The binder covered a largely helical surface of an anti-sigma factor antagonist from Streptomyces. That surface had a mostly nonpolar centre, with an acidic loop at one edge and several arginines along the rim. The binder, a 93-residue minibinder, lay across it using its first two helices.

Target sequence: MGPPNLVPPANRYARTYRIDAFTVVELRGELDIDTARFVAPHLDLVSGGPPPLRVVVDLCPLEFVDCYGLSLLCRARRRVQVRGGELRTVCDRPSTLRLLRLTGLAEAFHPVPNLARAMGG

Starting binder sequence: MSFIERYAEITHRAFFDEIRDTIEEKFESGKSVDEVIDEFSDLGGLFTEQLYRLARRMEKRGIPEKFDEDLEELAERIKNEFISAIRELAKRR

Here is the predicted structure of the unmutated complex.
Amino acid sequence: MGPPNLVPPANRYARTYRIDAFTVVELRGELDIDTARFVAPHLDLVSGGPPPLRVVVDLCPLEFVDCYGLSLLCRARRRVQVRGGELRTVCDRPSTLRLLRLTGLAEAFHPVPNLARAMGG
Amino acid sequence: MSFIERYAEITHRAFFDEIRDTIEEKFESGKSVDEVIDEFSDLGGLFTEQLYRLARRMEKRGIPEKFDEDLEELAERIKNEFISAIRELAKRR
């Protein structure tokens, strides 16, 4: 029996769930300055949890992200790392992978193509 | 300042503030300032694409905005400011 659910309510743009030791944040639709208010609570929750933090951000359902959206992902990664955790990234969408490369973030996020790879290694 | 310009400034300031540590990690891994800057060589094109997509979303929402500014020029200016900030980080090392 785990603790009470502290996960923010799912919405059109984000949902968060747990599998084993991992907390997964699934992003969908658009992530930009207009939609950030629906996504930020989910990213803030995973970066504020007790250690060890094992976070996976699933970008596969995300259809668009701009640099504001990337700033939110970078902030989440930094917060998890400062607390000794790890943030892993799932992405198989070429346009999002191109964005990560062109913004210099591919090495930092090391996206893998599916959730099984992110959780197993 | 136009609506698009304000959004661009807010967006890119937030982005640089959050990516700073990642850029410093690249320097710590042994990359030169020129190697790091080369990773951002297509950034102007990317910013231009994102500004045009924002403009289309504003039109769909019925938000009136007249563009007097070349969005490609705005994007290039922002990229150059980003590159300059990277050079300043390298000098402090």

All structures and effects on binding described here were computed, not measured. Each trial made one mutation in the template, meaning the best design up to that point.

## Trial 1: Ile19 to Val

Predicted binding strength for the isoleucine 19 to valine variant seemed level with the template. Both side chains reached from the binder's first helix to the target's Leu105, so the smaller branched group apparently served that nonpolar contact equally well. Ile19 stayed.

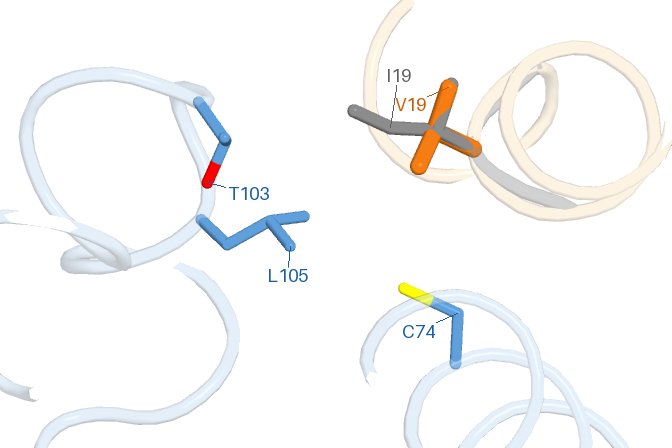
Isoleucine 19 (gray) to valine (orange), with the target's Cys74, Thr103 and Leu105 in blue. The close-ups each come from a single predicted structure, whose polar contacts are dashed; the description keeps to bonds found in a majority of the models.

## Trial 2: Gln50 to Tyr

Mutating glutamine 50 to tyrosine diminished predicted binding. On the second helix, glutamine had rested against the target's Asp66 and hydrogen-bonded to the Cys67 backbone. Tyrosine instead met Phe64 and Leu99 and bonded to the Val65 backbone. The binder's Glu18 gained a salt bridge to target Arg75, but its Lys26 and Lys31 lost their contacts, suggesting that the bulky ring disturbed the wider fit.

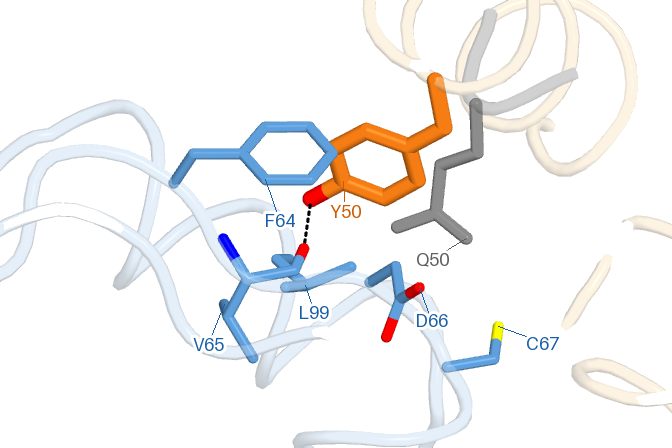
Glutamine 50 to tyrosine, beside the target's Phe64, Val65, Asp66, Cys67 and Leu99.

## Trial 3: Arg57 to Lys

For arginine 57 to lysine, the computed result was a gain in binding over the template. Arginine, on the second helix, had formed a salt bridge with the target's Asp32. Lysine kept it and added Glu30 and Asp34, while the binder's Arg53 also paired with Asp32. The compact ammonium group may have fitted among the loop's carboxylates better than the broad guanidinium. Lys57 was carried forward.

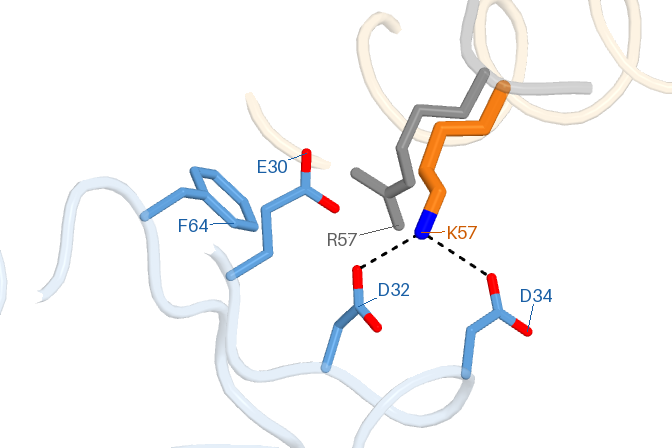
Arginine 57 to lysine, with the target's Glu30, Asp32, Asp34 and Phe64.

## Trial 4: Gln50 to Asn

With glutamine 50 changed to asparagine, the complex was expected to form less readily. Asparagine still touched the target's Asp66 but lost the hydrogen bond to the Cys67 backbone, probably because it was one methylene shorter. Target Cys67 also exchanged a contact with the binder's His12 for one with Leu46.

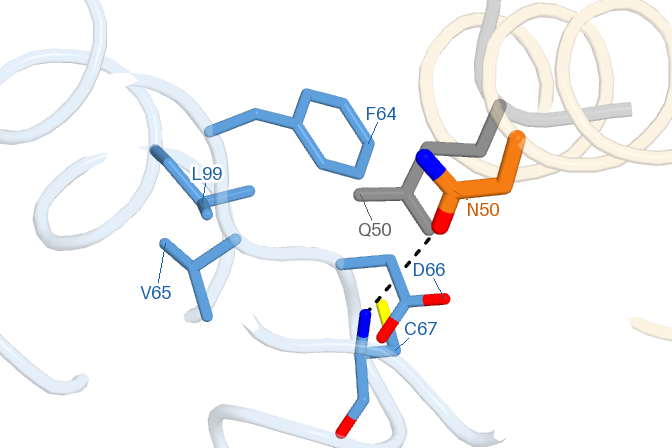
Glutamine 50 to asparagine, near the target's Val65, Asp66 and Cys67.

## Trial 5: Lys57 to Met

Modelled binding for the lysine 57 to methionine variant seemed weaker than for the template. Methionine lay against the target's Glu30 and Phe64, but lysine's salt bridges vanished, as did the one between binder Arg53 and target Asp32. Since the two side chains are similarly long and flexible, the missing charge was the likely cause.

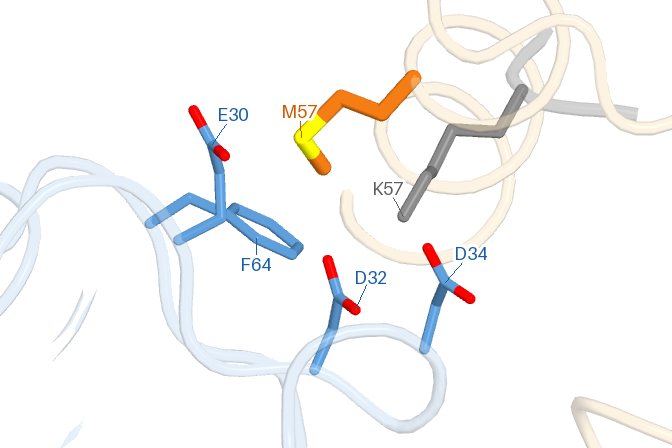
Lysine 57 to methionine, with the target's Glu30, Asp32, Asp34 and Phe64.

## Trial 6: Lys26 to Ala

The lysine 26 to alanine mutation reduced predicted binding. From the first helix, lysine had leaned on the target's Gly104 and hydrogen-bonded to its backbone, whereas alanine made no lasting contact. A new contact between binder Leu43 and target Thr103 apparently could not replace that hold on the loop.

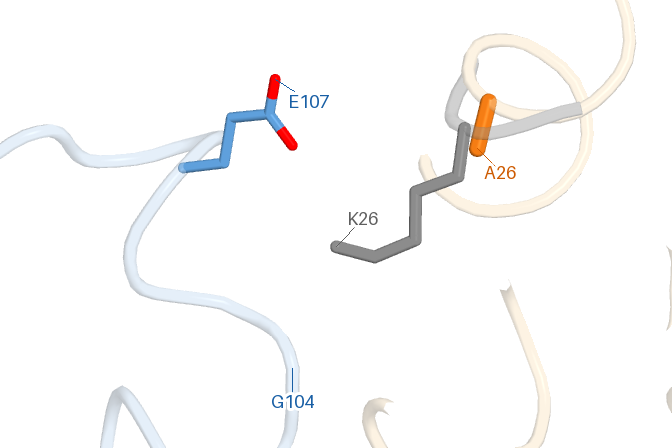
Lysine 26 to alanine, near the target's Gly104 and Glu107.

## Trial 7: Lys57 to Phe

For lysine 57 to phenylalanine, the predicted result was a large loss of binding relative to the template. The salt bridges to the target's Glu30, Asp32 and Asp34 gave way to a ring resting against Asp34. A rigid, uncharged group probably made a poor neighbour for carboxylates, which favor water or a countercharge.

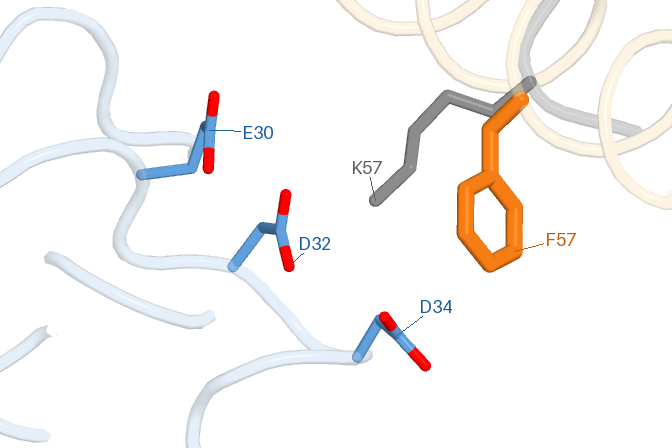
Lysine 57 to phenylalanine, beside the target's Glu30, Asp32 and Asp34.

## Trial 8: Glu49 to Tyr

After mutation of glutamate 49 to tyrosine, the complex was predicted to form less readily. This second-helix position traded its salt bridge with the target's Arg98 for contact with Phe64. The binder's His12 also lost target Cys67, and its Arg53 lost target Asp32. The aromatic contact seemingly did not repay those combined losses.

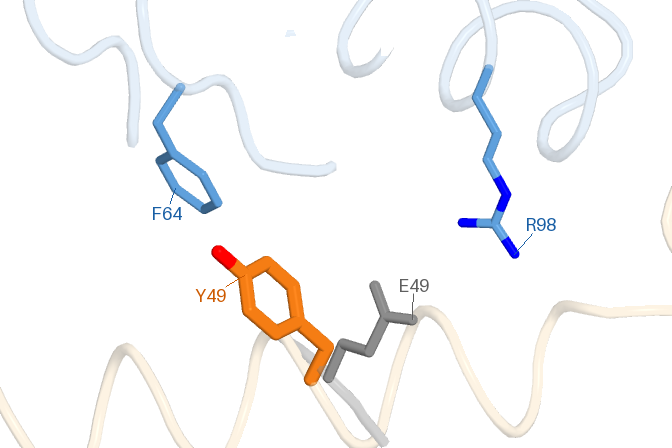
Glutamate 49 to tyrosine, with the target's Phe64 and Arg98.

## Trial 9: Tyr7 to Lys

Computed binding strength for the tyrosine 7 to lysine variant seemed higher than for the template. Tyrosine, early in the first helix, had sat against the target's Ile33, while lysine formed a salt bridge with Asp34. Extra positive charge beside the acidic loop plausibly outweighed losing both the ring contact and binder His12's contact with target Cys67. Lys7 joined the template.

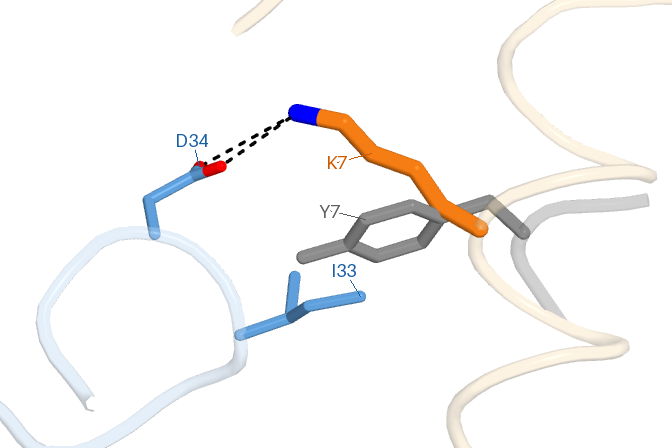
Tyrosine 7 to lysine, beside the target's Ile33 and Asp34.

## Trial 10: Gln50 to Asn with Lys7

Glutamine 50 to asparagine, repeated on the new template, diminished modelled binding. Glutamine's hydrogen bond to the target's Cys67 backbone disappeared, and asparagine only grazed Phe64, Asp66 and Cys67. Although the binder's His12 regained target Cys67, the shorter amide again appeared to lack the necessary reach.

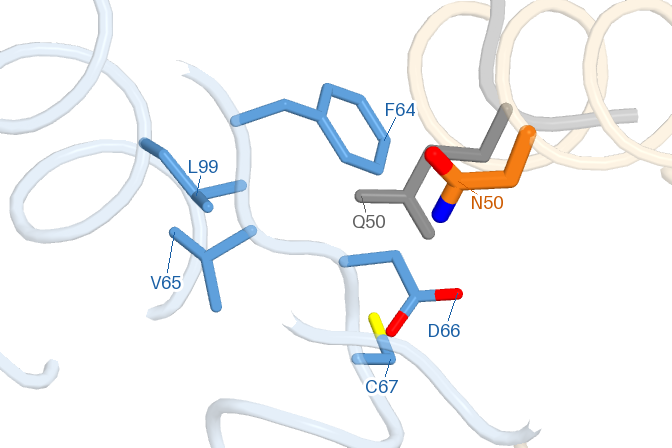
Glutamine 50 to asparagine, with the target's Phe64, Asp66 and Cys67.

## Trial 11: Lys7 to Arg

For lysine 7 to arginine, the result was parity with the template in predicted binding. Either residue formed the salt bridge to the target's Asp34, suggesting that charge mattered more here than the shape of the charged group. Lys7 was retained.

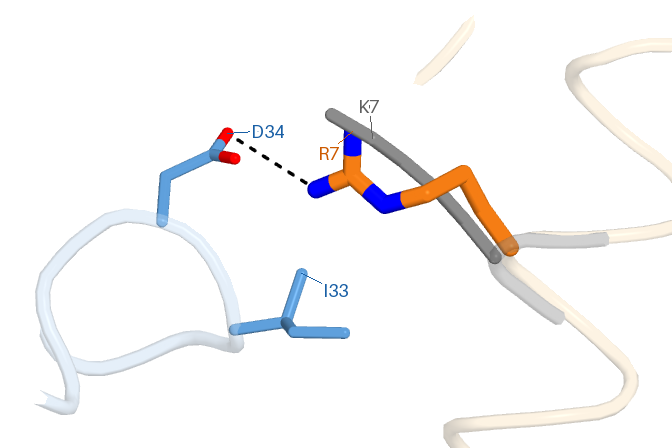
Lysine 7 to arginine, next to the target's Ile33 and Asp34.

## Trial 12: Thr11 to Ile

With threonine 11 mutated to isoleucine, the complex was expected to form more readily. Isoleucine kept this first-helix position's contacts with the target's Cys67 and Tyr68 and extended to Ile33. The binder's Lys7 also settled against target Ile33, and its Gln50 added a hydrogen bond to the target's Val65 backbone. A larger, wholly nonpolar side chain probably filled this spot better. Ile11 was carried forward.

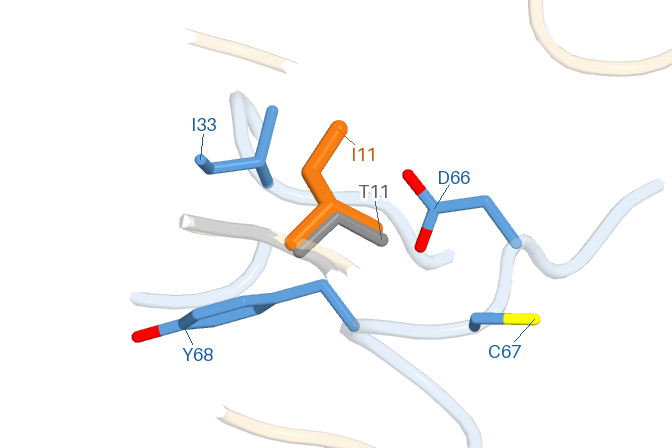
Threonine 11 to isoleucine, among the target's Ile33, Asp66, Cys67 and Tyr68.

## Trial 13: Asp42 to His

Predicted affinity for the aspartate 42 to histidine variant seemed about equal to the template's. Both residues lay against the target's Leu102 from the second helix. With no salt bridge involved, the negative charge appeared dispensable, and the template stayed unchanged.

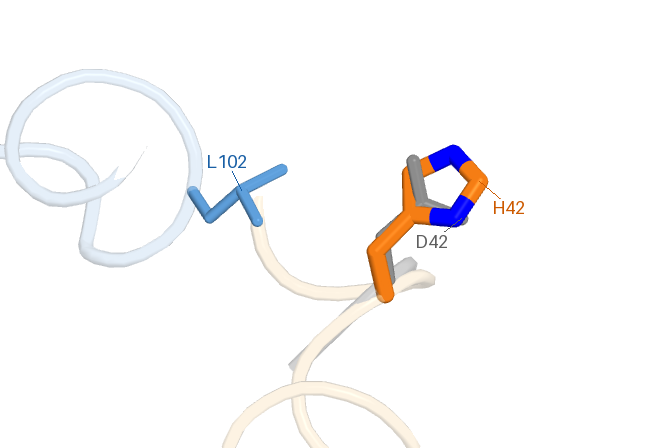
Aspartate 42 to histidine, beside the target's Leu102.

## Trial 14: Ala14 to Leu

Changing alanine 14 to leucine weakened computed binding. Leucine, on the first helix, kept alanine's contact with the target's Tyr68 and added Ser71, and binder Phe15 gained contacts with target Ser71 and Leu105. However, binder Ile10 left target Ile33, and binder Gln50 lost its bond to the target's Val65 backbone. The extra bulk may have shifted how the helices sat.

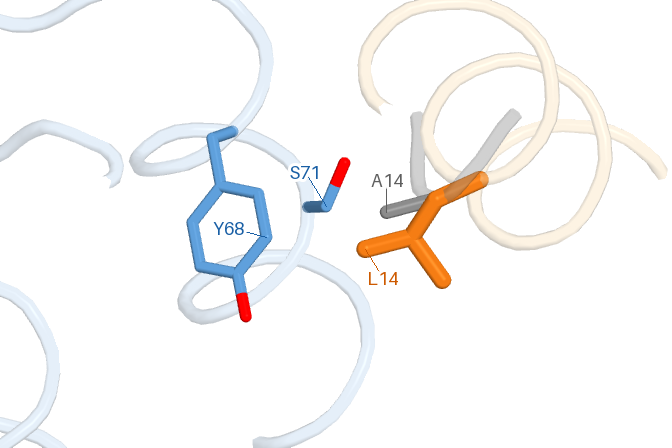
Alanine 14 to leucine, with the target's Tyr68 and Ser71.

## Trial 15: Gln50 to Asn with Ile11

For glutamine 50 to asparagine on this template, the modelled result was a loss of binding. Glutamine had been bonding to the backbone of the target's Val65 and Cys67, whereas asparagine merely brushed Phe64, Asp66 and Cys67. Binder Leu46 also lost target Leu102. Insufficient length remained the simplest explanation.

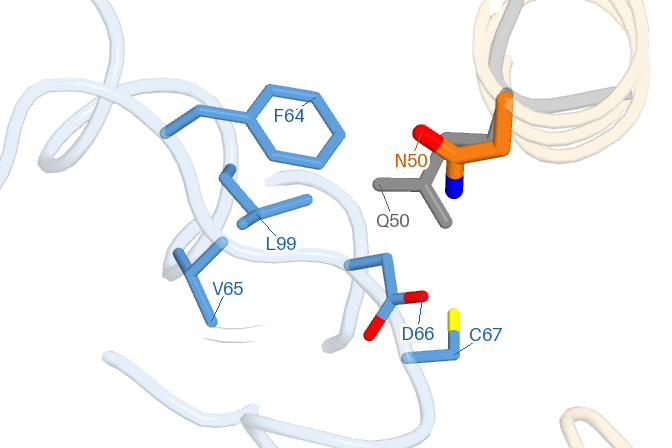
Glutamine 50 to asparagine, alongside the target's Phe64, Val65, Asp66 and Cys67.

## Trial 16: Thr22 to Ser

After mutation of threonine 22 to serine, the complex was predicted to form about as readily. Threonine, on the first helix, had rested on the target's Leu105, while serine only skimmed Gly104, Leu105 and Ala108. Binder Lys7 also slipped off target Ile33. Neither lost contact seemed to contribute much, and Thr22 stayed.

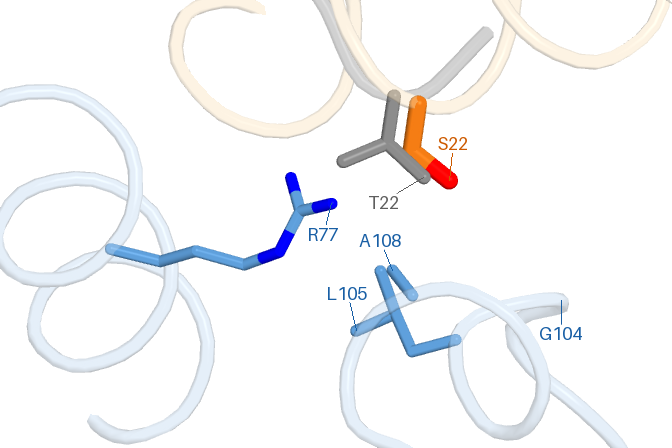
Threonine 22 to serine, near the target's Arg77, Gly104, Leu105 and Ala108.

## Trial 17: Asn80 to Gln

Modelled binding strength for the asparagine 80 to glutamine variant seemed level with the template. The position sat on the binder's third helix, where neither amide made a persistent contact with the target, so the added length presumably had nothing to act on. Asn80 was kept.

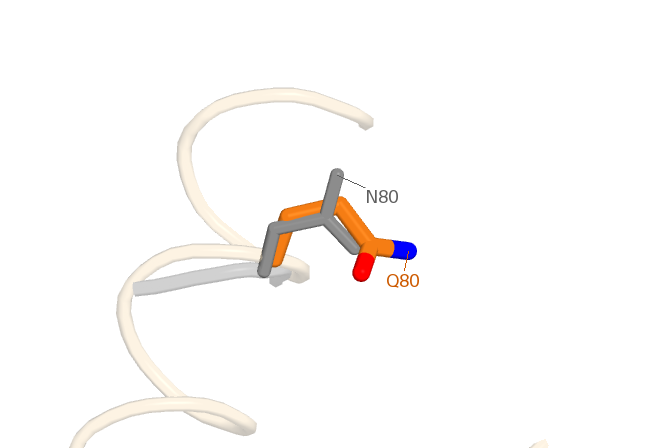
Asparagine 80 to glutamine, with no target residue close enough to show.

## Trial 18: Arg53 to Ile

Mutating arginine 53 to isoleucine preserved predicted binding. On the second helix, isoleucine kept the contact with the target's Phe64 but gave up the salt bridge to Asp32. Meanwhile, binder Asp21 paired with target Arg78, and binder Lys57 switched from target Asp34 to Glu30. Either the lost bridge mattered little or these shifts compensated. Arg53 remained in the template.

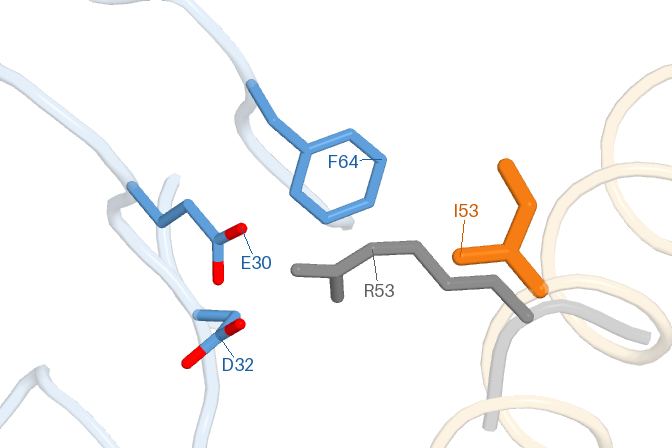
Arginine 53 to isoleucine, with the target's Glu30, Asp32 and Phe64.

## Trial 19: Phe47 to Glu

For phenylalanine 47 to glutamate, the computed result was weaker binding than the template's. The ring had pressed against the target's Cys67 from the second helix, but glutamate hardly reached it, and binder Gln50 lost its bond to the target's Val65 backbone. A carboxylate was probably ill suited to this mostly nonpolar centre, and Phe47 stayed.

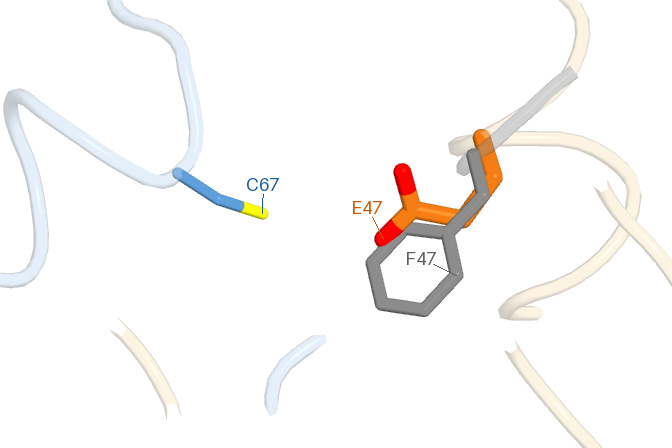
Phenylalanine 47 to glutamate, beside the target's Cys67.

## The final design and what the target favored

The best design combined arginine 57 to lysine, tyrosine 7 to lysine and threonine 11 to isoleucine. It was predicted to bind far better than the starting design, with a confidently modelled interface.

Final binder sequence: MSFIERKAEIIHRAFFDEIRDTIEEKFESGKSVDEVIDEFSDLGGLFTEQLYRLARKMEKRGIPEKFDEDLEELAERIKNEFISAIRELAKRR

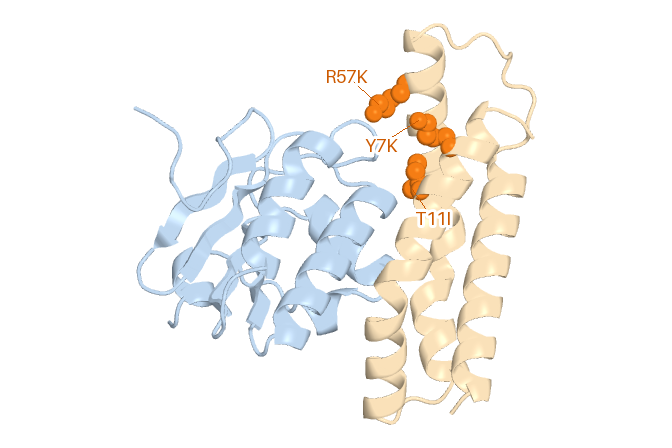
The final complex, with the target in pale blue, the binder in pale orange and the side chains that differ from the start as orange spheres.

In the centre, the predictions favored nonpolar binder side chains, Ile11 and Phe47, around the target's Cys67, with a small alanine at binder position 14. The binder's Phe15, Phe40 and Leu46 also covered this region but were never varied. Binder Gln50 and Lys26 supplied polar groups long enough to hydrogen-bond to the target's backbone.

At the edges, the predictions favored complementary charge: lysine at binder position 57 facing the acidic loop, and glutamate at 49 facing the target's Arg98. Lysine and arginine served alike at binder position 7, although in the final model Lys7 lay against target Ile33 without a steady salt bridge. Binder positions 19, 22, 42, 53 and 80 tolerated the one substitution tried at each.

The changes to avoid, by these predictions, were removing the charge at binder positions 57 or 49, truncating Lys26, enlarging Ala14 to leucine, putting an acid at 47, and replacing Gln50 with a shorter amide or a bulky ring.